Student: Which surface does this nanobody cover on its target, a DUF971 domain-containing protein from Planctomycetaceae?

Target: MADVPSAVRAHQDEGYLELCWGETVWHYPYKFLRGQCPCAECVDEDTGVRKLDVDSISDQIRPMHLSFSGNYALKIHWNDGHQTGLYTWDHFQRLSRDPVVTSPEPDSL

Starting nanobody: QVQLVETGGGLVQAGGSLRLSCAASGNSISNYDMGWFRQAPGKQRELVAAIDTEGLPLYADSVKGRFTISRDNTKGSVYLQMNSLKPEDTAVYYCAASKEISLTTNWDYWGRGTQVTVSS

Predicted complex (target, then binder):
């Protein structure tokens, strides 16, 4: 059972999505998120092999719309027209293990 | 139809705070995602903050931790607490409602706006 984040921040100029779970903050680059889309158009469900050519994703990839699906997921409509990916909070938590997903220094000073 | 009216704008010194309110009339807002946009003279209207029906907030990069959106479905109201205001926050602020949060201006209902002016 994955916790709902306490906040979402869209860093459209810098190209990352910020998710907060209390004081824990993760920065997810948009290009990385687009490349990690879990839907069947992007990943073969039987083999787990990525169908999507991640090198083809524009550096200017950005979300256009965000839809929160109950308390378990975020649906992202990308500016390349792709909108079939449902990113569960569990999926985001697993993605935070990748070194490209960073945590800023705490702003506790 | 949902009618939205913003209040709480005004003139404030840089570093100061304001709290904007958006009151809805007509239909309930409990089934709508709500948002605050702003438009400075000569610029395009831009999303500042949004909040879904369950209270999950989303913020634009430009407000980076200075603004807090909240909602009170019982009162039919949405709020924007604006702290550490800067002259570049000067704009007309608009409340909006839609079935889905858009990072563009594609929202179903809009208020008339309230002016916020931040002086140095």
């Amino acid at each position: 059972m994955a916790d709902v984040p306490s906040a979402v921040r869209a860093h459209q100029d810098e190209g990352y999505l910020e998710l907060c779970w209390g004081e824990t903050v993760w920065h997810y680059p948009y290009k990385f998120l687009r490349g990690q889309c879990p839907c069947a158009e992007c990943v073969d469900e039987d083999t787990g092999v990525r169908k999507l050519d991640v090198d083809s994703i524009s550096d200017q990839i950005r979300p256009m719309h965000l839809s929160f699906s109950g308390n378990y997921a975020l649906k992202i409509h990308w500016n390349d027209g792709h909108q079939t990916g449902l990113y569960t909070w569990d999926h985001f938590q697993r993605l935070s293990r990748d070194p490209v997903v960073t945590s800023p220094e705490p702003d506790s000073l | 139809q949902v009618q939205l009216v913003e209040t709480g704008g005004g003139l404030v010194q840089a570093g100061g705070s304001l709290r904007l309110s958006c009151a809805a009339s007509g239909n309930s807002i409990s089934n709508y995602d709500m948002g605050w946009f702003r438009q400075a003279p000569g610029k395009q209207r831009e999303l500042v903050a949004a909040i879904d029906t369950e209270g999950l907030p989303l913020y634009a990069d430009s407000v980076k931790g200075r603004f807090t959106i909240s909602r009170d479905n019982t009162k039919g109201s949405v709020y924007l607490q604006m702290n550490s205001l800067k002259p570049e926050d000067t704009a007309v602020y608009y409340c909006a409602a839609s079935k889905e949060i858009s990072l563009t201006t594609n929202w179903d209902y809009w208020g008339r706006g309230t002016q916020v002016t931040v002086s140095s």

Tutor: Numbering each chain sequentially, its CDR2 lies along the target's strand from Ser6 to His11 and reaches Phe68, while CDR3 meets the stretch from Pro63 to Leu66. All structures and outcomes here come from computational predictions, not measurements.

Student: The binder's Pro57 touches target Ser6, Ala7 and Val8, Leu58 touches Val8 and Leu66, and Ile101 pairs backbones with Leu66. Is P57K/L58F/I101L predicted to disrupt association?

Tutor: Yes, association is predicted to suffer, and no reliable pose emerges. Losing proline's rigidity or crowding position 58 could be responsible, but the mutations aren't separated.

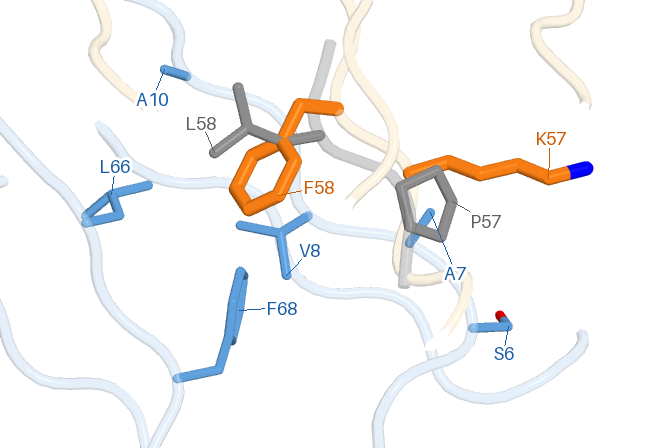
L58F and P57K near target Ser6, Ala7, Val8, Leu66 and Phe68, with old side chains gray, new ones orange and target residues blue. Throughout, dashed lines are the polar contacts of just the one model drawn; the text goes by what most predictions agree on, which may be fewer bonds.

Student: In CDR3, Leu103 rests on target Pro63 and pairs backbones with Met64. Is L103A predicted to bind more strongly?

Tutor: No, it appears to bind more weakly, and its placement is uncertain. Alanine can make the same backbone bond, so leucine's hydrophobic bulk probably helps anchor the loop.

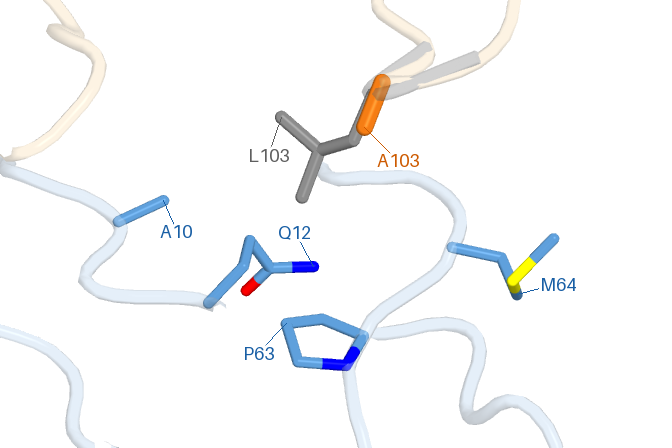
L103A overlaid on the earlier pose, near target Ala10, Gln12, Pro63 and Met64.

Student: Leu56 contacts target Pro5, Phe68 and Trp89, Ile101 bonds to Leu66, and Thr104 grazes Met64. Is L56I/I101L/T104S worth synthesizing for tighter binding?

Tutor: Probably not; predicted binding looks unchanged. The binder shifts, putting Ile56 against target Ala10 and Gln12 and pairing Leu101 with Val8, while Ser104 has no lasting contact. The new arrangement seems merely to trade contacts.

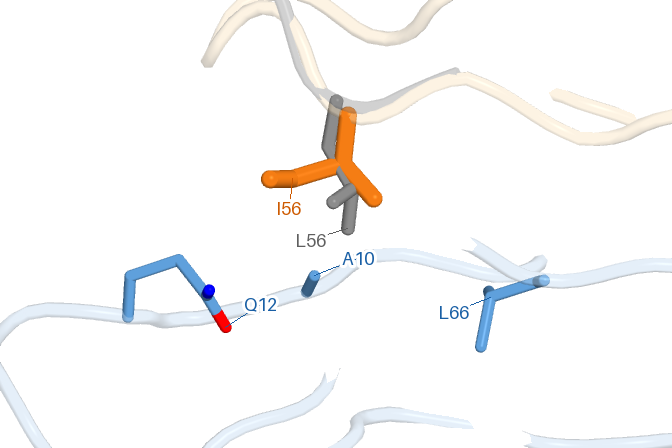
L56I near target Ala10, Gln12 and Leu66, with the old binder overlaid on the new pose.

Student: In CDR2, Glu54 has no stable partner, Leu58 touches target Val8 and Leu66, and Tyr59 lies on Arg9, pairing backbones with Val8 and Ala10. Your verdict on E54R/L58V/Y59F: tighter, looser or the same?

Tutor: Much tighter, by prediction, so this mutant becomes the baseline. In a shifted pose, Arg54 hydrogen-bonds to the backbone of target Gly70, Val58 adds Phe68 to its contacts, and Phe59 keeps tyrosine's. The binder's Leu103 also reaches Leu66. Arginine's reach and valine's preference for strands may both help, though neither is tested alone.

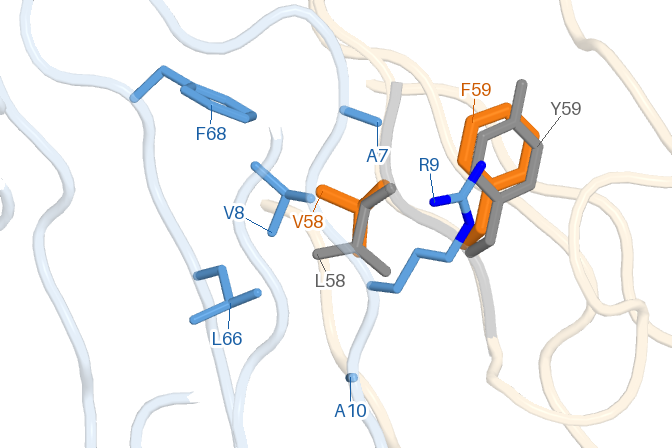
Y59F and L58V near target Val8, Arg9, Ala10, Leu66 and Phe68.

Student: Arg54 now holds target Gly70, while Ser102 only brushes Met64 and His65. True or false: R54Y/S102Q would cost some binding.

Tutor: True, the prediction is weaker. Gln102 gains a hydrogen bond to target His65, but Tyr54 rests on Gly70 without bonding to it. Arginine's flexible hydrogen-bond donor may suit this target loop better than a ring.

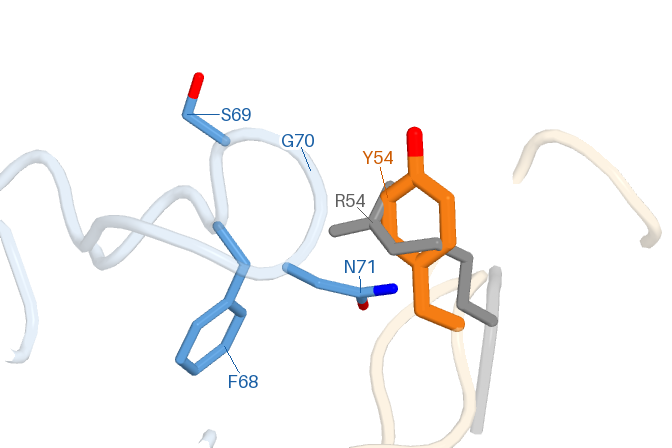
R54Y near target Phe68, Ser69, Gly70 and Asn71.

Student: Does R54N/I101T sacrifice strength, given Arg54's bond to target Gly70 and Ile101's backbone bond to Leu66?

Tutor: Yes, predicted strength falls sharply, leaving no trustworthy pose. Asparagine may be too short to reach, and threonine too polar beside target Leu66; either could contribute.

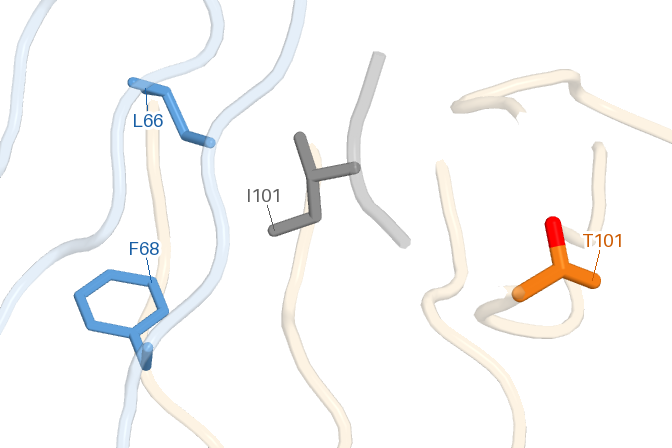
I101T overlaid on the earlier pose, near target Leu66 and Phe68.

Student: In CDR3, Glu100 lies against target His65, and Thr104 skims Met64. Does E100Y/T104V disrupt association?

Tutor: Yes, severely in the prediction, and the binder has no convincing placement. Tyrosine replaces an acid beside the histidine with a bulky ring, a plausible cause, though this pair alone can't establish it.

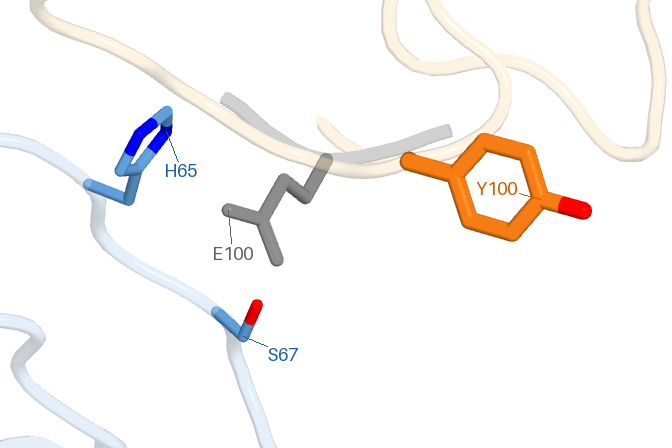
E100Y overlaid on the earlier pose, near target His65 and Ser67.

Student: Is T104V by itself, at that glancing contact with target Met64, predicted to bind more strongly?

Tutor: No, it appears comparable. Valine settles against Met64 without evident benefit. Since it is tolerated, E100Y probably caused the previous loss.

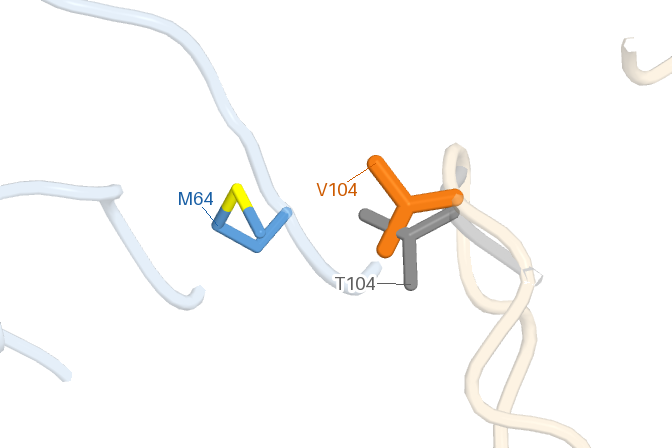
T104V beside target Met64.

Student: Leu56 now touches target Val4 and Phe68, and Thr104 still skims Met64. Is L56F/T104S worth making?

Tutor: Probably not; computed binding is about level. Both new residues keep the old contacts, so the larger ring apparently finds nothing more to grip.

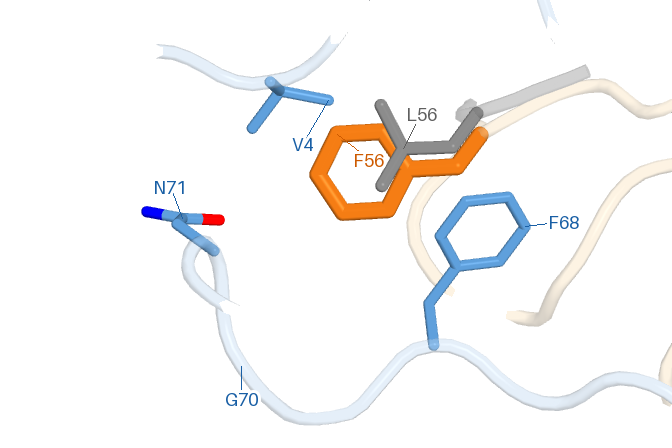
L56F near target Val4, Phe68, Gly70 and Asn71.

Student: Arg54 bonds to target Gly70, and CDR3's Asn106 lightly touches His65. Is R54I/N106S tighter, looser or the same?

Tutor: Looser, as modelled. Ser106 stays marginal, while Ile54 hardly reaches target Gly70 and Asn71. Its side chain cannot hydrogen-bond, which again suggests that this loop suits a long donor.

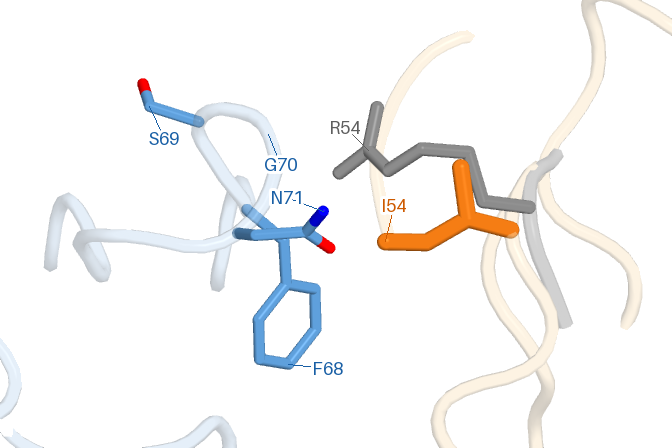
R54I near target Phe68, Ser69, Gly70 and Asn71.

Student: CDR2's Asp52 sits against target Phe68. True or false: D52E would cost some binding.

Tutor: False; it gains predicted binding and is carried forward. Glu52 still touches Phe68, while the binder's Leu56 adds target Ala7 and Val8, and Arg54 bonds to Asn71 instead of Gly70. The longer side chain may let CDR2 settle better, though its own contact doesn't explain the gain.

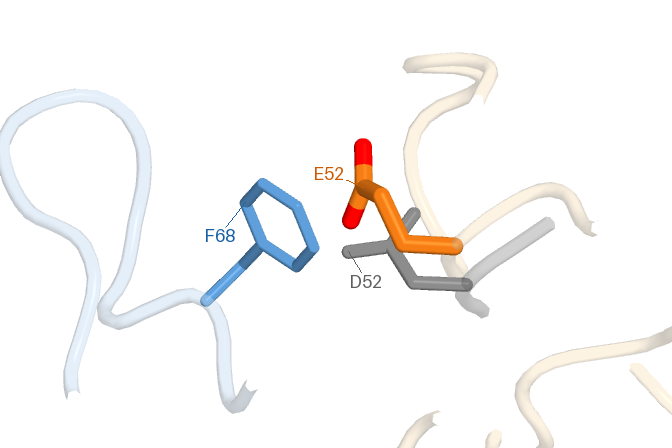
D52E beside target Phe68.

Student: Phe59 pairs backbones with target Val8 and Ala10, Ile101 does so with Leu66, and Ser102 brushes Met64 and His65. Does F59Y/I101L/S102G sacrifice strength?

Tutor: Yes, a great deal is predicted to go, along with any dependable pose. Tyr59 and Leu101 have each appeared in bound models, so I suspect glycine loosens CDR3, but it isn't isolated.

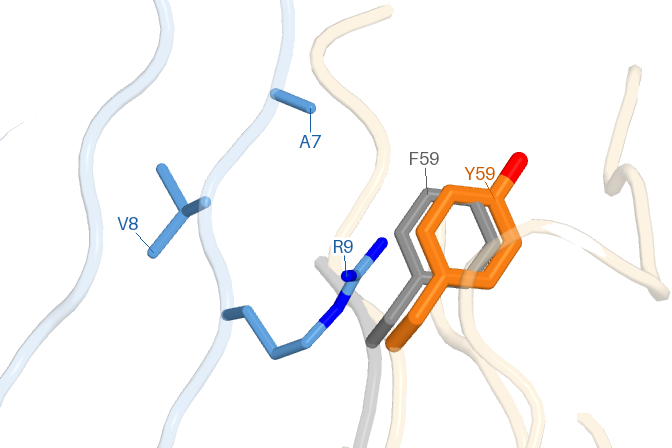
F59Y overlaid on the earlier pose, near target Ala7, Val8 and Arg9.

Student: Leu56 now nestles among target Val4, Ala7, Val8 and Phe68. Does L56M disrupt association?

Tutor: Yes, modelled association weakens. Met56 touches only target Pro5 and Phe68, and the binder's framework residue Asp61 loses its hydrogen bond to His11. A long, flexible chain may seat CDR2 less well.

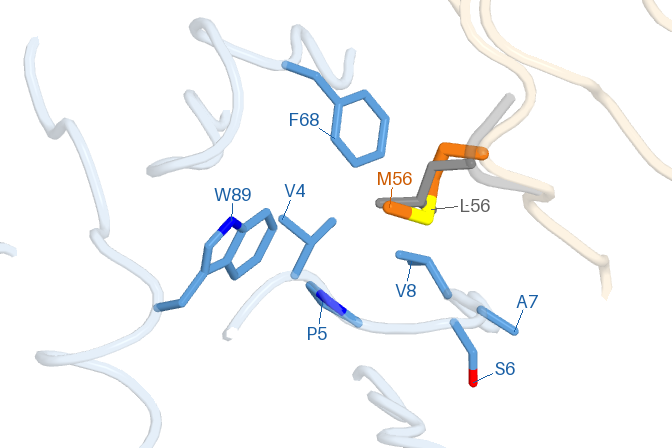
L56M near target Val4, Pro5, Ala7, Val8 and Phe68.

Student: Arg54 touches target Gly70 and bonds to Asn71, and Ile101 pairs with Leu66. Is R54E/I101L predicted to bind more strongly?

Tutor: No, it appears weaker. Leu101 keeps the backbone bond, but Glu54 scarcely meets target Asn71, and the binder's Glu100 loses a hydrogen bond to His65. Losing arginine is the likelier cause, as every mutant replacing it has fared worse, though always alongside another mutation.

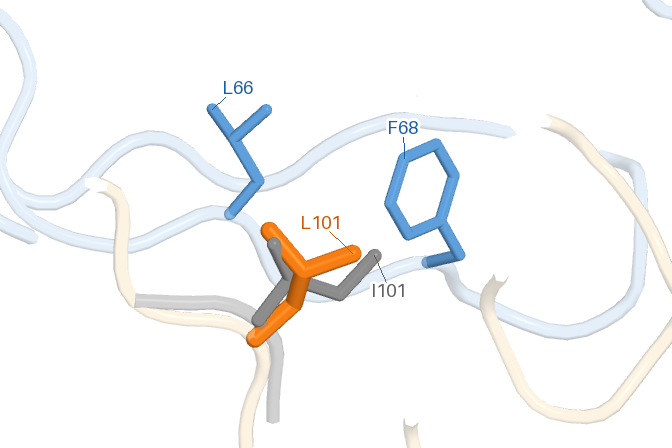
I101L near target Leu66 and Phe68.

Student: Leu56 contacts target Val4, Ala7, Val8 and Phe68, Val58 shares the last two, and Asn106 now rests on His65. Is L56I/V58I/N106D worth synthesizing?

Tutor: No, it is expected to bind worse. Ile58 and Asp106 keep their partners, but Ile56 loses target Ala7 and Val8, and the binder's Arg54 slips off Gly70. CDR2 may fit less snugly, although the added charge could also matter.

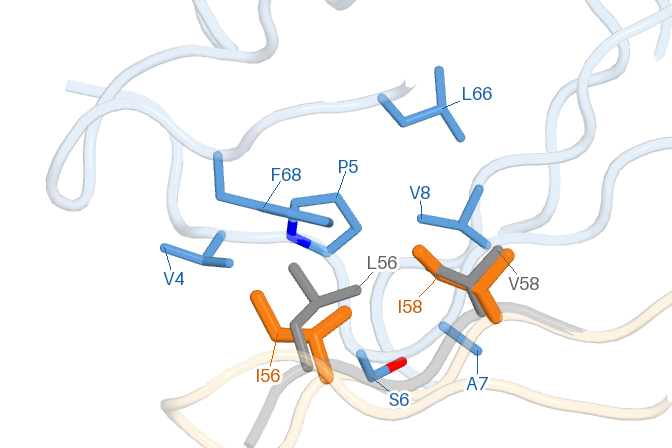
L56I and V58I near target Val4, Ala7, Val8, Leu66 and Phe68.

Student: What about L56V/I101V, shortening that same Leu56 and the Ile101 paired with target Leu66: tighter, looser or the same?

Tutor: Tighter in the prediction, making it the new baseline. Val56 touches only target Phe68, and Val101 keeps its backbone bond. In CDR3, Ser102 gains a hydrogen bond to His65, while Glu100 loses its own and lies against Ser67. Smaller side chains may let the backbones settle, but the contacts don't show which valine helps.

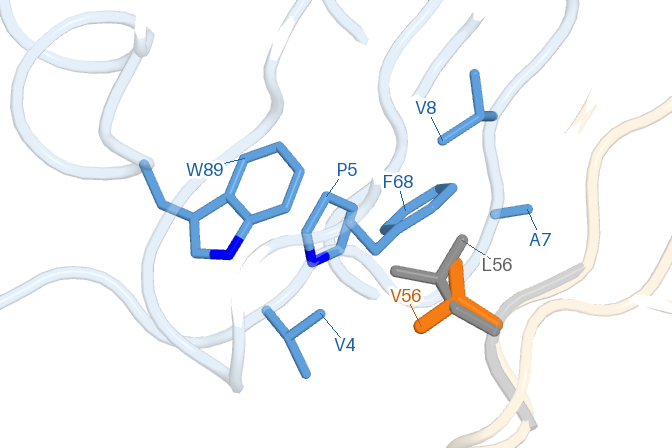
L56V near target Val4, Ala7, Val8 and Phe68.

Student: Glu100 touches target His65 and hydrogen-bonds to Ser67. True or false: E100Q would cost some binding.

Tutor: True, predicted binding drops steeply. The binder adopts a different pose, with Gln100 against target Ala7. Glutamine is nearly the same size, so the carboxylate itself probably matters, consistent with the E100Y mutant.

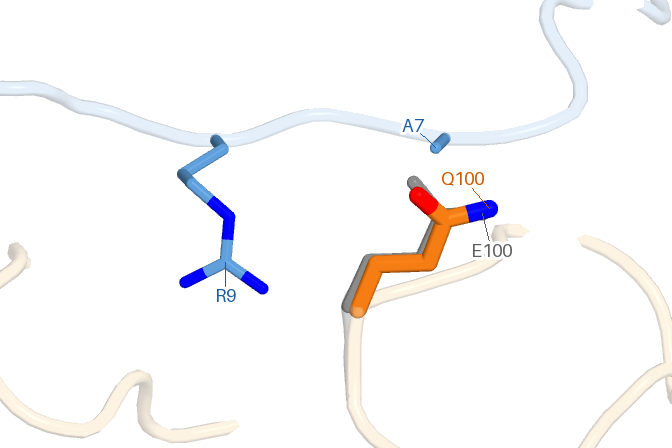
E100Q near target Ala7 and Arg9, with the old binder overlaid on the new pose.

Student: Which design comes out best overall?

Tutor: The one carrying D52E/E54R/L56V/L58V/Y59F/I101V. It is predicted to bind far better than the start, with a confidently modelled interface.

Final nanobody: QVQLVETGGGLVQAGGSLRLSCAASGNSISNYDMGWFRQAPGKQRELVAAIETRGVPVFADSVKGRFTISRDNTKGSVYLQMNSLKPEDTAVYYCAASKEVSLTTNWDYWGRGTQVTVSS

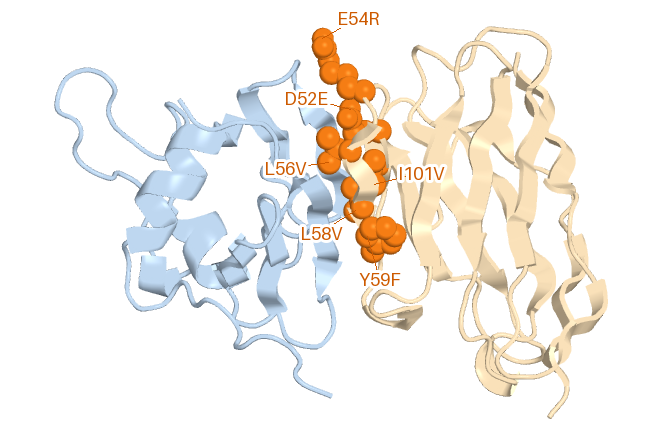
The final complex, target pale blue and binder pale orange, with side chains that differ from the start as orange spheres.

Student: So what does this target want from a binder?

Tutor: The predictions favor backbone pairing along both of its exposed strands: binder Pro57 and Phe59 with target Val8 and Ala10, and binder Val101 and Leu103 with target Leu66 and Met64. The binder's Asp61 and Ser102 add hydrogen bonds to the target's His11 and His65.

Single mutations give the clearest side-chain preferences in the binder: glutamate at 100 facing target His65 and Ser67, leucine's bulk at 103 against Pro63, and glutamate over aspartate at 52 beside Phe68. Combined mutations suggest arginine at 54, reaching the target's Gly70 and Asn71, and compact hydrophobic residues at 56, 58 and 101. Position 104 tolerates small substitutions.

The predictions argue against removing the charge at 100, trimming 103 to alanine, putting methionine at 56 and, less certainly, replacing Arg54. Extra contact alone is no guide here, since it can leave predicted binding unchanged.